# An antibody Fv against a cyanobacterial naphthoyl-CoA hydrolase

How does an antibody grip an exposed sheet where arginines, glutamines and carboxylates lie among small hydrophobic patches? Covering such a surface strips water from polar groups, which then need new partners. The target here is 1,4-dihydroxy-2-naphthoyl-CoA hydrolase from Cyanophyceae. Every structure and outcome below comes from a prediction model, and no binding has been measured.

Target: MNPTPLRDYQRTVHFADTDAAGVVYFANLLRFCHEAYEDALAQLGVDLRQFFSNSGLIVPITEAQIRFLKPLYCGDRLRVTIDPQRLDTSRFQLTYTLYNEGGDRVAIAQTQHMCLQLPHRQRVPIPDPLPAWLKSAPEEASDRED

Starting Fv: VH: QVQLQESGPGLVAPSQSLSITCTVSGFSLTSYDVNWVRQPPGKGLEWLGMILTYGHTSYNSALKSRLSISKDNSKSQVFLKMNSLHTDDTARYYCARGYRLALDYWGQGTTVTVSS VL: DIVLTQSPASLSASVGETVTITCRASGNVIFVLAWYQQKQGKSPQLLVYYANRLYDGVPSRFSGSGSGTQYSLKINSLQPDDFGSYYCQHDLERMTFGGGTKLEIK

Co-folded model of the target and the binder:
Amino acid sequence: MNPTPLRDYQRTVHFADTDAAGVVYFANLLRFCHEAYEDALAQLGVDLRQFFSNSGLIVPITEAQIRFLKPLYCGDRLRVTIDPQRLDTSRFQLTYTLYNEGGDRVAIAQTQHMCLQLPHRQRVPIPDPLPAWLKSAPEEASDRED
Amino acid sequence: QVQLQESGPGLVAPSQSLSITCTVSGFSLTSYDVNWVRQPPGKGLEWLGMILTYGHTSYNSALKSRLSISKDNSKSQVFLKMNSLHTDDTARYYCARGYRLALDYWGQGTTVTVSS
Amino acid sequence: DIVLTQSPASLSASVGETVTITCRASGNVIFVLAWYQQKQGKSPQLLVYYANRLYDGVPSRFSGSGSGTQYSLKINSLQPDDFGSYYCQHDLERMTFGGGTKLEIK
């Protein structure tokens, strides 16, 4: 592949992630997706403190969907993959797949993001370095540039 | 270019085993899932199973006891084995690349005939 | 397992018409639904993924829509090359296909 794929996000489920039934509380699965998004940004060289500082450019999430397949328990290892895709000049979409240690899919999620300029919240183009990531997704990436 | 190509036996006797090899190029088996799908003559598509990037397999519930999928990442090959063949296993067998929870590239398929 | 029911099973239409094919899922598949076209004697080709995202190179006269358990593929201004069979597909734990819709020239 011409672009190098990012490493998948991995983490251990902690006691605090679980609910009274002993499984990951459902809302925390979206938090794990956001952790994976933050990890991807960091791998791209984005300074997270600056990126999330509201200091001009903001990238709010405008929509989220998730399907729950299998439970996760305290102590489980999970892996999150991201399929990024550009929607238009100012919007992109991330599709997350969450896997347990055995390789089972445990959840699928999708978030949509919009790039806005403060203070008036007008739409602006997706900022560097994100366009290269959005083009280089394994499913979107091709060998034709090589 | 992304390509998948199936290689199988063509004709197989009932009760025997089927082995089909899918050779892929233009992508890595460590980055993409591969799925097996068959199509009996004049009928629809039937998913058989898949192998995920990390080696996890999943199978059609009705066929699970007869199916085995494996791969060799270094040879870019995925293998389908089906035991205890019946004449109604006659079909065109495809391998296809998993992408965005769909199948974006398909092989041309190989026809397997189980003669009674 | 999710069961996908396509309708109609077959459909006759003329070049230039607009047709809609439906796919009903036995459970909520939220956005995980794809559509394929298969021409006689050929391998299936991906048209739509994530319910409504057009695969690269697919003409814009194709569109997918739907949510929950009800999904549709719409083909505007049919061309001669559009006749063939169409399948919906879902994947999460196990993959499933709909029974297919055969689109024939009237």

Numbering runs sequentially along each chain. Antibody residues carry VH or VL, and all others belong to the target. Each step mutates the baseline, the best design so far.

## Around Asp83 and Gln85

Step 1 puts isoleucine in place of VH Leu52, glutamine in place of VH Arg100 and tryptophan in place of VL Tyr50. The leucine grazes Gly103 and Arg105, the arginine forms a salt bridge with Asp83, and the tyrosine hydrogen-bonds to Asp83 and rests on Thr95. By the model, the variant is far less likely to bind. It has no reliable pose. Removing both partners of Asp83 is a plausible cause, though the mutations cannot be separated.

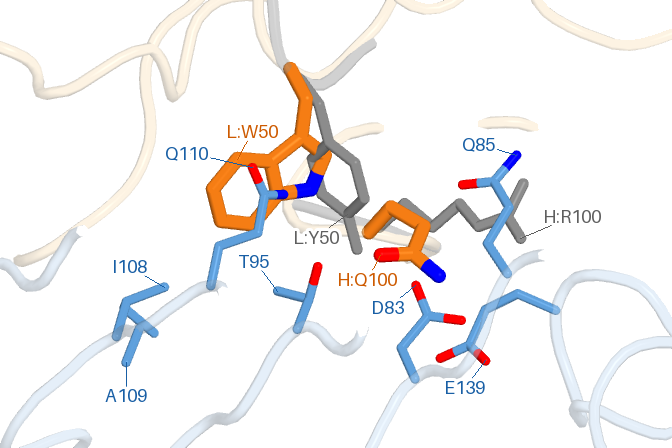
Glutamine at VH 100 and tryptophan at VL 50, overlaid on the baseline pose near Asp83, Gln85 and Thr95, with old side chains gray, new ones orange and target residues blue. These views use one predicted model apiece and draw its polar contacts as dashes; the discussion ignores those that don't recur across predictions.

Step 2 tries asparagine in place of VH Tyr99, aspartate in place of VL Val29 and glutamine in place of VL Tyr49. VH Tyr99 brushes Pro138 and Glu139, the valine brushes Arg67, and VL Tyr49 lies against Gln85 and hydrogen-bonds to it. The predicted chance of binding falls sharply. No dependable complex emerges, perhaps because the ring against Gln85 is gone or because CDR-L1 tolerates the new charge poorly.

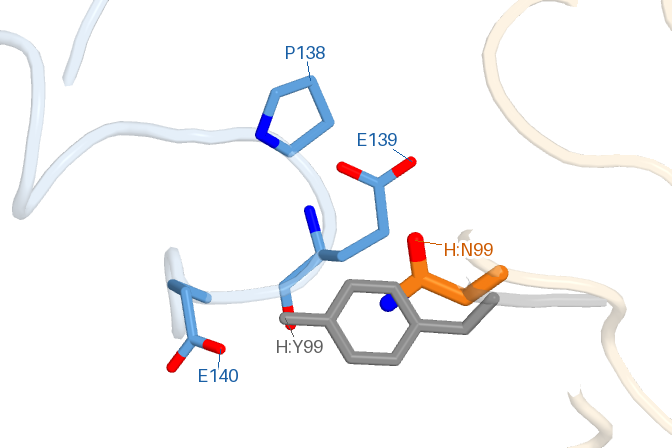
Asparagine at VH 99, overlaid on the baseline pose beside Pro138, Glu139 and Glu140.

## CDR-L1, CDR-L3 and Arg105

Step 3 sets phenylalanine in place of VL Leu33, which makes no lasting contact with the target. The model finds this design far more likely to bind, and it becomes the baseline. The ring does not reach the target either, but the pose shifts. VH Leu52 now meets the target's Tyr99, and VH His56 trades its hydrogen bond to Asp104 for one to the Glu101 backbone while settling on Gly102. VH Asp33 loses its salt bridge to Arg105. The larger side chain probably acts indirectly, by repositioning the loops.

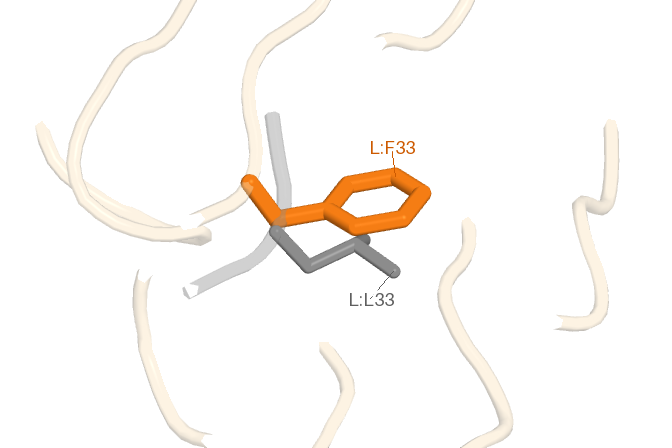
Phenylalanine in place of VL Leu33, with no target residue near enough to draw.

In step 4, threonine goes in place of VH Ser31, methionine in place of VH Tyr32 and glycine in place of VL Asp91. The serine has no steady contact and the tyrosine skims Pro138, while the aspartate holds Arg105 by a salt bridge and a backbone hydrogen bond. Binding becomes less likely, by the model. None of the new residues engages the target, and the pose moves again. VH Asp33 regains Arg105, but the CDR-H2 contacts with the target's Tyr99 and Glu101 go. Losing the VL carboxylate may be what unsettles the arrangement.

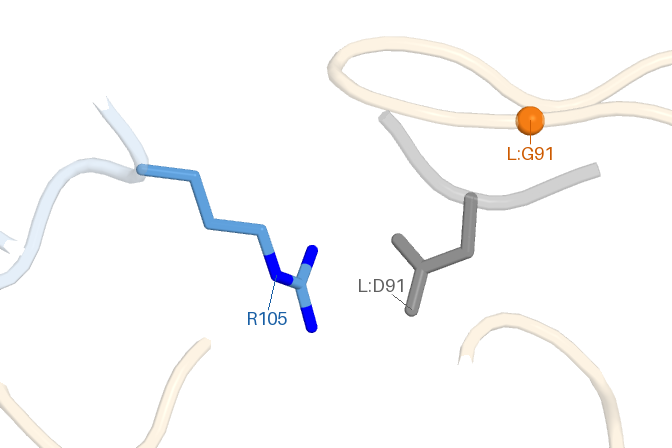
Glycine in place of VL Asp91, beside Arg105.

Step 5 places tryptophan where VL Leu92 packs against Arg67 and Leu69 and bonds through the backbone to Arg105. This design is predicted to be much less likely to bind. The model cannot place it with confidence, which suggests that an indole is too bulky here.

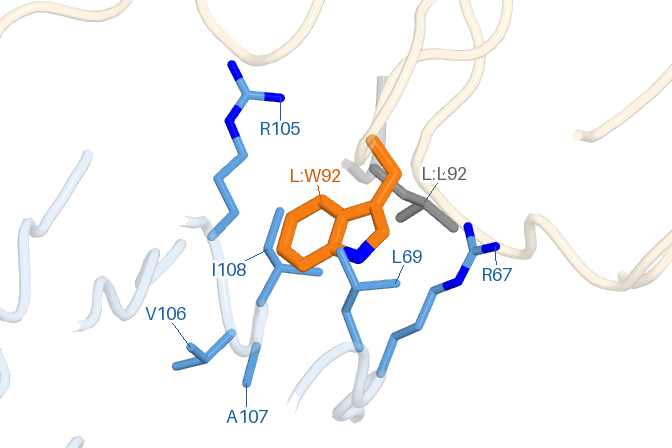
Tryptophan in place of VL Leu92, among Arg67, Leu69, Arg105 and Ile108.

## CDR-H2 and Arg79

Step 6 introduces phenylalanine in place of VH Tyr54, asparagine in place of VH Tyr99 and threonine in place of VL Val29. VH Tyr54 packs against and hydrogen-bonds to Asp8 and Arg79. VH Tyr99 only skims Ser136 and Ala137, and the valine Arg67. The model rates the result more likely to bind, so all three mutations carry forward.

VH Phe54 lies on Arg79 and the target's Tyr99, VH Asn99 and VH Arg100 reach Pro138, and the threonine still grazes Arg67. VL Asp91 loses its backbone bond to Arg105. Aromatic packing may be worth more at VH 54 than exposed hydrogen bonds. The asparagine also appeared in step 2, so its companions there now look more suspect.

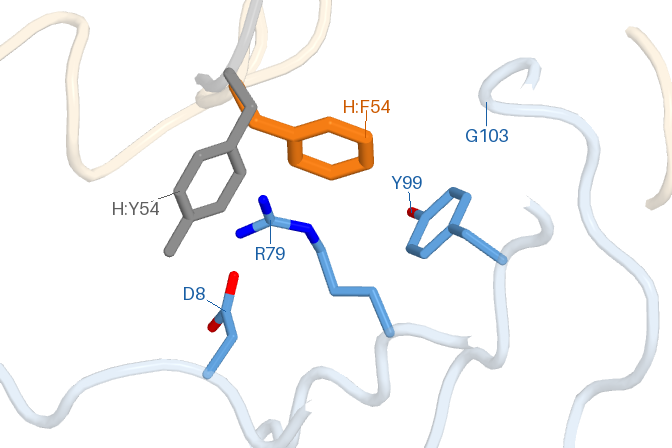
Phenylalanine in place of VH Tyr54, with Asp8, Arg79 and the target's Tyr99.

Step 7 has aspartate in place of VH Leu52, tyrosine in place of VH His56 and tyrosine in place of VH Asn99. The old residues touch, respectively, the target's Tyr99, the Glu101 to Gly103 loop, and Pro138. Binding is now far less likely in the model. Both tyrosines preserve their predecessors' contacts, but the aspartate only brushes Arg79. VH Phe54 also leaves the target's Tyr99, and VH Leu101 and VL Val32 leave Ile108. A carboxylate probably disrupts the hydrophobic cluster at CDR-H2.

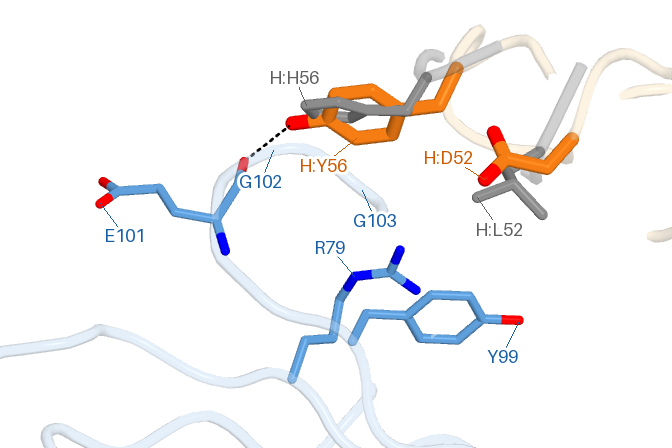
Aspartate at VH 52 and tyrosine at VH 56, near the target's Arg79, Tyr99 and Glu101 to Gly103.

## Across the sheet to Pro138

Step 8 uses lysine in place of VH Arg100, glutamine in place of VL Ile30 and threonine in place of VL Leu92. The arginine pairs with Asp83 and Glu139, bonds to the Pro84 backbone and packs against Gln85 and Pro138. The isoleucine rests on Arg67, and the leucine contacts Leu69 and the backbone-bonding site at Arg105. The variant is less likely to bind, by the model. Threonine keeps the leucine's contacts, but glutamine only grazes the strand from Gln65 to Arg67, and lysine retains just the Asp83 bridge. VL Phe31 also slips off Thr95. Lysine's charge seems an incomplete substitute for the broad guanidinium group.

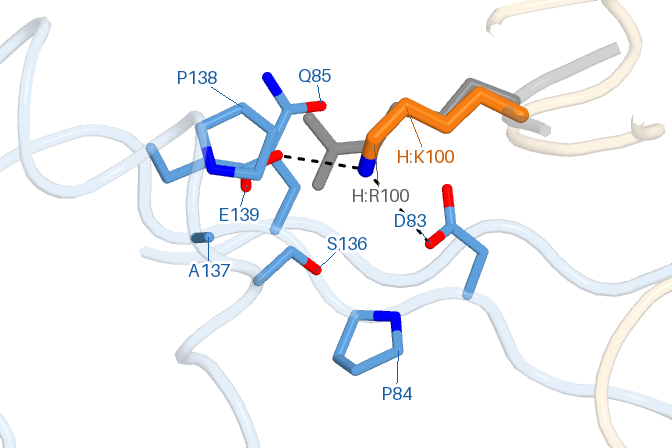
Lysine in place of VH Arg100, with Asp83, Pro84, Gln85, Pro138 and Glu139.

Step 9 tests leucine in place of VL Phe31, whose ring covers Gln65, Thr95, Ile108, Ala109 and Gln110. The model judges binding much less likely. Leucine keeps most of this patch but misses Thr95, and VH Arg100 stops packing against Gln85 and Pro138. The ring's reach and flat shape apparently help seat the whole Fv.

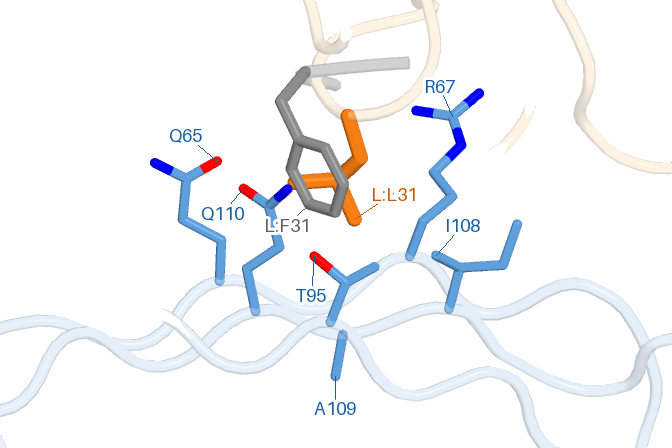
Leucine in place of VL Phe31, facing Gln65, Thr95, Ile108 and Gln110.

Step 10 brings phenylalanine in place of VH Asn99, histidine in place of VH Tyr105 and lysine in place of VL Arg53. The asparagine lies on Pro138, the tyrosine has no steady contact, and the arginine lightly touches Gln85, Leu87 and Gln93. The predicted likelihood of binding rises, making this the baseline. Phenylalanine stays on Pro138, histidine makes no stable contact and lysine grazes Leu87. VH Arg100 leaves Pro138, VL Val32 leaves Ile108 and VL Tyr50 loses its bond to Asp83. Aromatic rings suit proline, but the contacts do not clearly explain the gain.

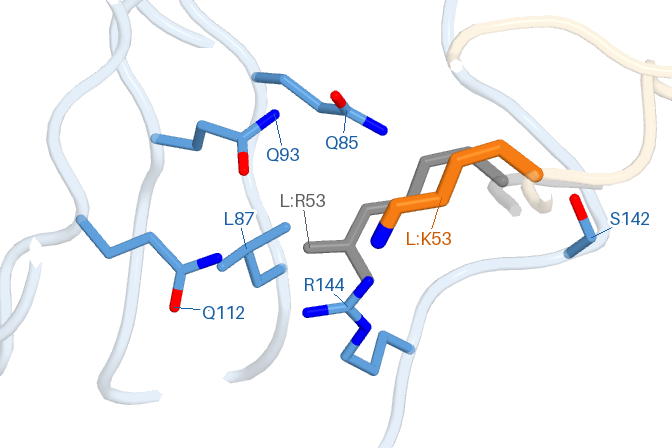
Lysine in place of VL Arg53, near Gln85, Leu87 and Gln93.

## The strand carrying Thr97 and the target's Tyr99

Step 11 puts tryptophan in place of VH Leu52, which sits against the target's Tyr99. By the model, the chance of binding drops steeply. No trustworthy pose remains, so this position probably needs a close fit as well as hydrophobicity.

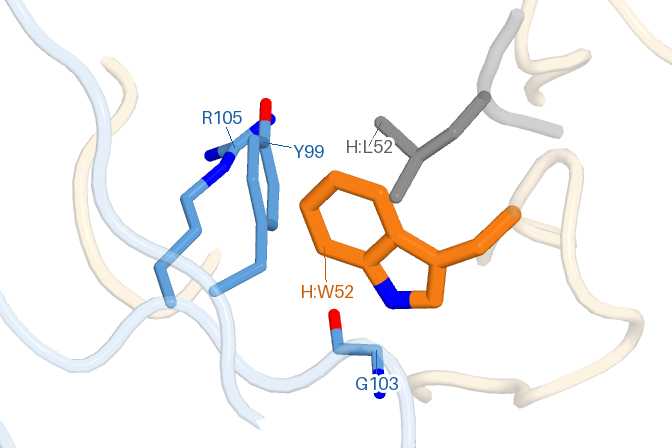
Tryptophan in place of VH Leu52, beside the target's Tyr99, Gly103 and Arg105.

Step 12 combines glutamine in place of VH Tyr32, histidine in place of VH Arg97 and lysine in place of VH Leu101. The tyrosine packs on Pro138, the arginine grazes it, and the leucine touches Ile108. This Fv is more likely to bind, by the model, and takes over as baseline. Glutamine and histidine make no steady contact. Lysine hydrogen-bonds to Thr97 and lies along Arg105 despite their like charges. VL Asp91 regains its backbone bond to Arg105, and VL Leu92 packs on Leu69. That aspartate may offset the repulsion, though no single mutation can be credited.

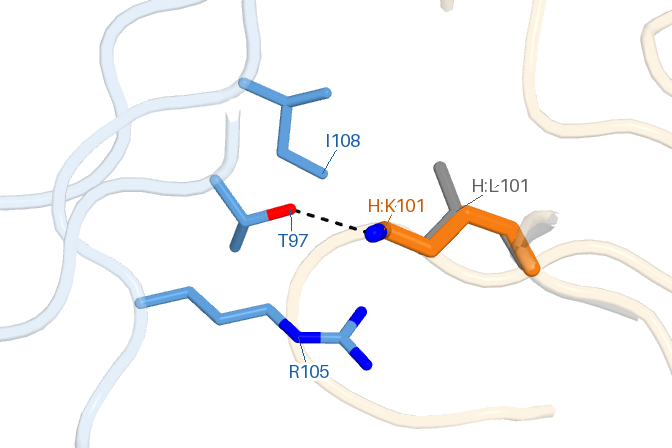
Lysine in place of VH Leu101, with Thr97, Arg105 and Ile108.

Step 13 sets isoleucine in place of VH Leu52, threonine in place of VH Lys101 and asparagine in place of VL Phe31. These touch, in turn, the target's Tyr99, Thr97 and Arg105, and the patch around Ile108. The model makes binding far less likely. It finds no convincing pose, and losing the ring is a reasonable suspect given step 9.

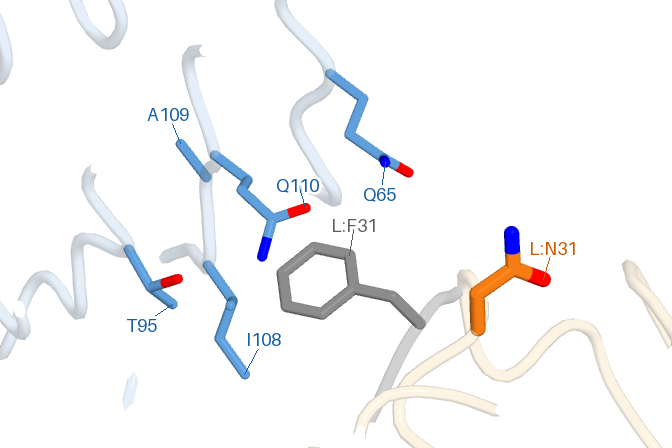
Asparagine at VL 31, overlaid on the baseline pose near Gln65, Thr95, Ile108 and Gln110.

## Around Thr95 and Ile108

Step 14 tries leucine in place of VL Thr29, glutamine in place of VL Ile30 and tyrosine in place of VL Phe31. The threonine skims Arg67, the isoleucine packs against Arg67 and Ile108, and the ring spans Gln65, Thr95, Ile108 and Gln110. The design comes out less likely to bind in the model. Leucine still skims Arg67, but glutamine keeps only Arg67 and tyrosine only Gln65. Added polarity probably draws the loop off Ile108.

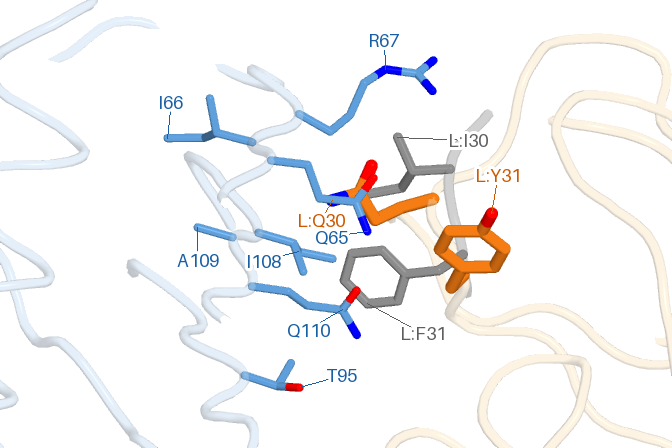
Glutamine at VL 30 and tyrosine at VL 31, with Gln65, Arg67, Thr95 and Ile108.

Step 15 has arginine in place of VH Phe54, serine in place of VL Asn28 and phenylalanine in place of VL Tyr50. The old ring at VH 54 rests on Arg79 and the target's Tyr99, the asparagine makes a backbone bond with Arg67, and VL Tyr50 packs against and hydrogen-bonds to Thr95. Predicted binding is less likely. Serine keeps the backbone bond, while phenylalanine keeps only the packing. Arginine bridges to Asp8 but crowds the like-charged Arg79 and leaves the target's Tyr99. Backbone bonds from VH His56 to Glu101 and VL Asp91 to Arg105 also go. The new salt bridge seems not to repay these losses.

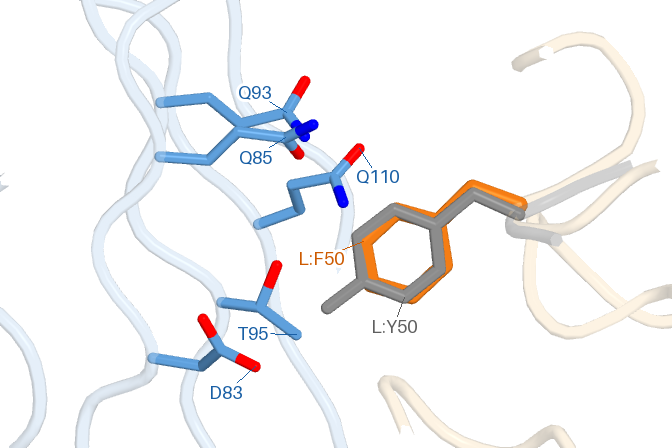
Phenylalanine in place of VL Tyr50, near Asp83, Gln85 and Thr95.

Step 16 uses tyrosine in place of VH Phe54, arginine in place of VH Lys101 and tyrosine in place of VL Phe31. The old residues meet Arg79 and the target's Tyr99, Thr97 and Arg105, and the Ile108 patch, respectively. Binding is much less likely, the model predicts. No pose is dependable. Each side chain grows, and the added polar bulk may exceed what the interface accommodates.

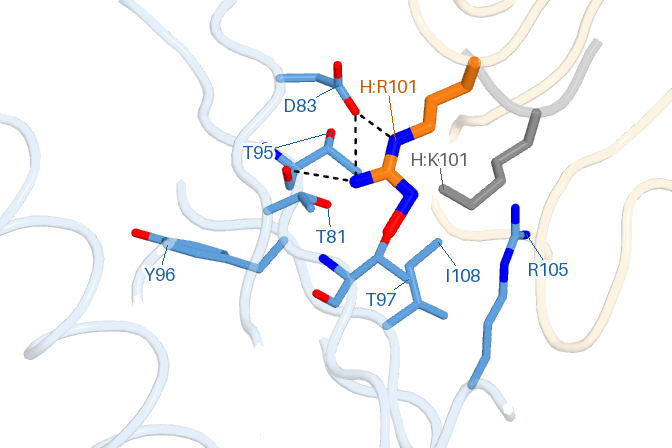
Arginine in place of VH Lys101, near Asp83, Thr97, Arg105 and Ile108.

Step 17 puts serine in place of VL Tyr50, the packing and hydrogen-bonding partner of Thr95. By the model, this lowers the likelihood of binding. Serine makes no lasting contact. VL Lys53 reaches Gln85, but VL Ile30 leaves Arg67 and Ile108, and VL Leu92 leaves Leu69. The tyrosine probably steadies VL across the sheet.

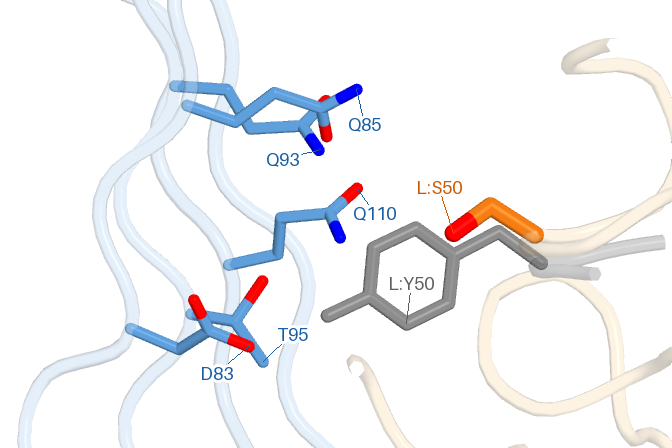
Serine in place of VL Tyr50, near Asp83, Gln85 and Thr95.

## What the target wants

The best design is that of step 12, which also carries the mutations of steps 3, 6 and 10, with phenylalanine superseding asparagine at VH 99. Its modelled interface is confident, and it is predicted to be far more likely to bind than the starting Fv.

Final Fv: VH: QVQLQESGPGLVAPSQSLSITCTVSGFSLTSQDVNWVRQPPGKGLEWLGMILTFGHTSYNSALKSRLSISKDNSKSQVFLKMNSLHTDDTARYYCAHGFRKALDHWGQGTTVTVSS VL: DIVLTQSPASLSASVGETVTITCRASGNTIFVFAWYQQKQGKSPQLLVYYANKLYDGVPSRFSGSGSGTQYSLKINSLQPDDFGSYYCQHDLERMTFGGGTKLEIK

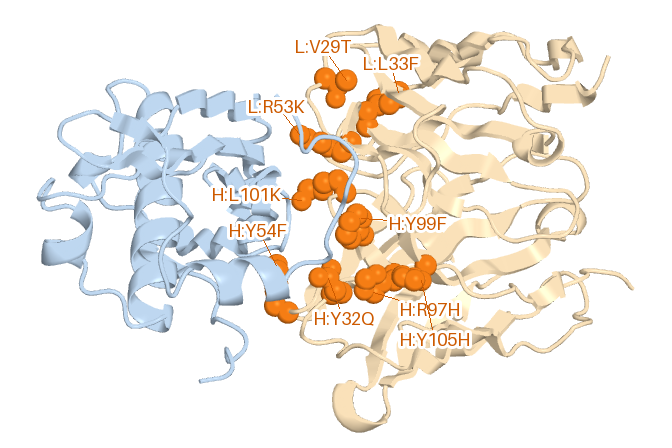
The final complex, with the target pale blue, the Fv pale orange and side chains that differ from the start as orange spheres.

The predictions favor closely fitted hydrophobic side chains: phenylalanine at VL 31 and isoleucine at VL 30 over Ile108, leucine at VL 92 against Leu69, and leucine at VH 52 with phenylalanine at VH 54 on the target's Tyr99. Phenylalanine at VL 33 appears to support the pose from behind.

Among polar contacts, they favor VH Arg100 at Asp83, VL Asp91 at Arg105, VL Tyr50 at Thr95 and VL Tyr49 at Gln85. VH Lys101 at Thr97 and VH His56 at the Glu101 backbone complete the set. Most of these preferences rest on grouped mutations and are tentative.

The clearest things to avoid, by the model, are tryptophan at VH 52 or VL 92 and trading the ring at VL 31 or VL 50 for a smaller side chain. Polar replacements on the hydrophobic patches also look unfavorable, even when they add a salt bridge.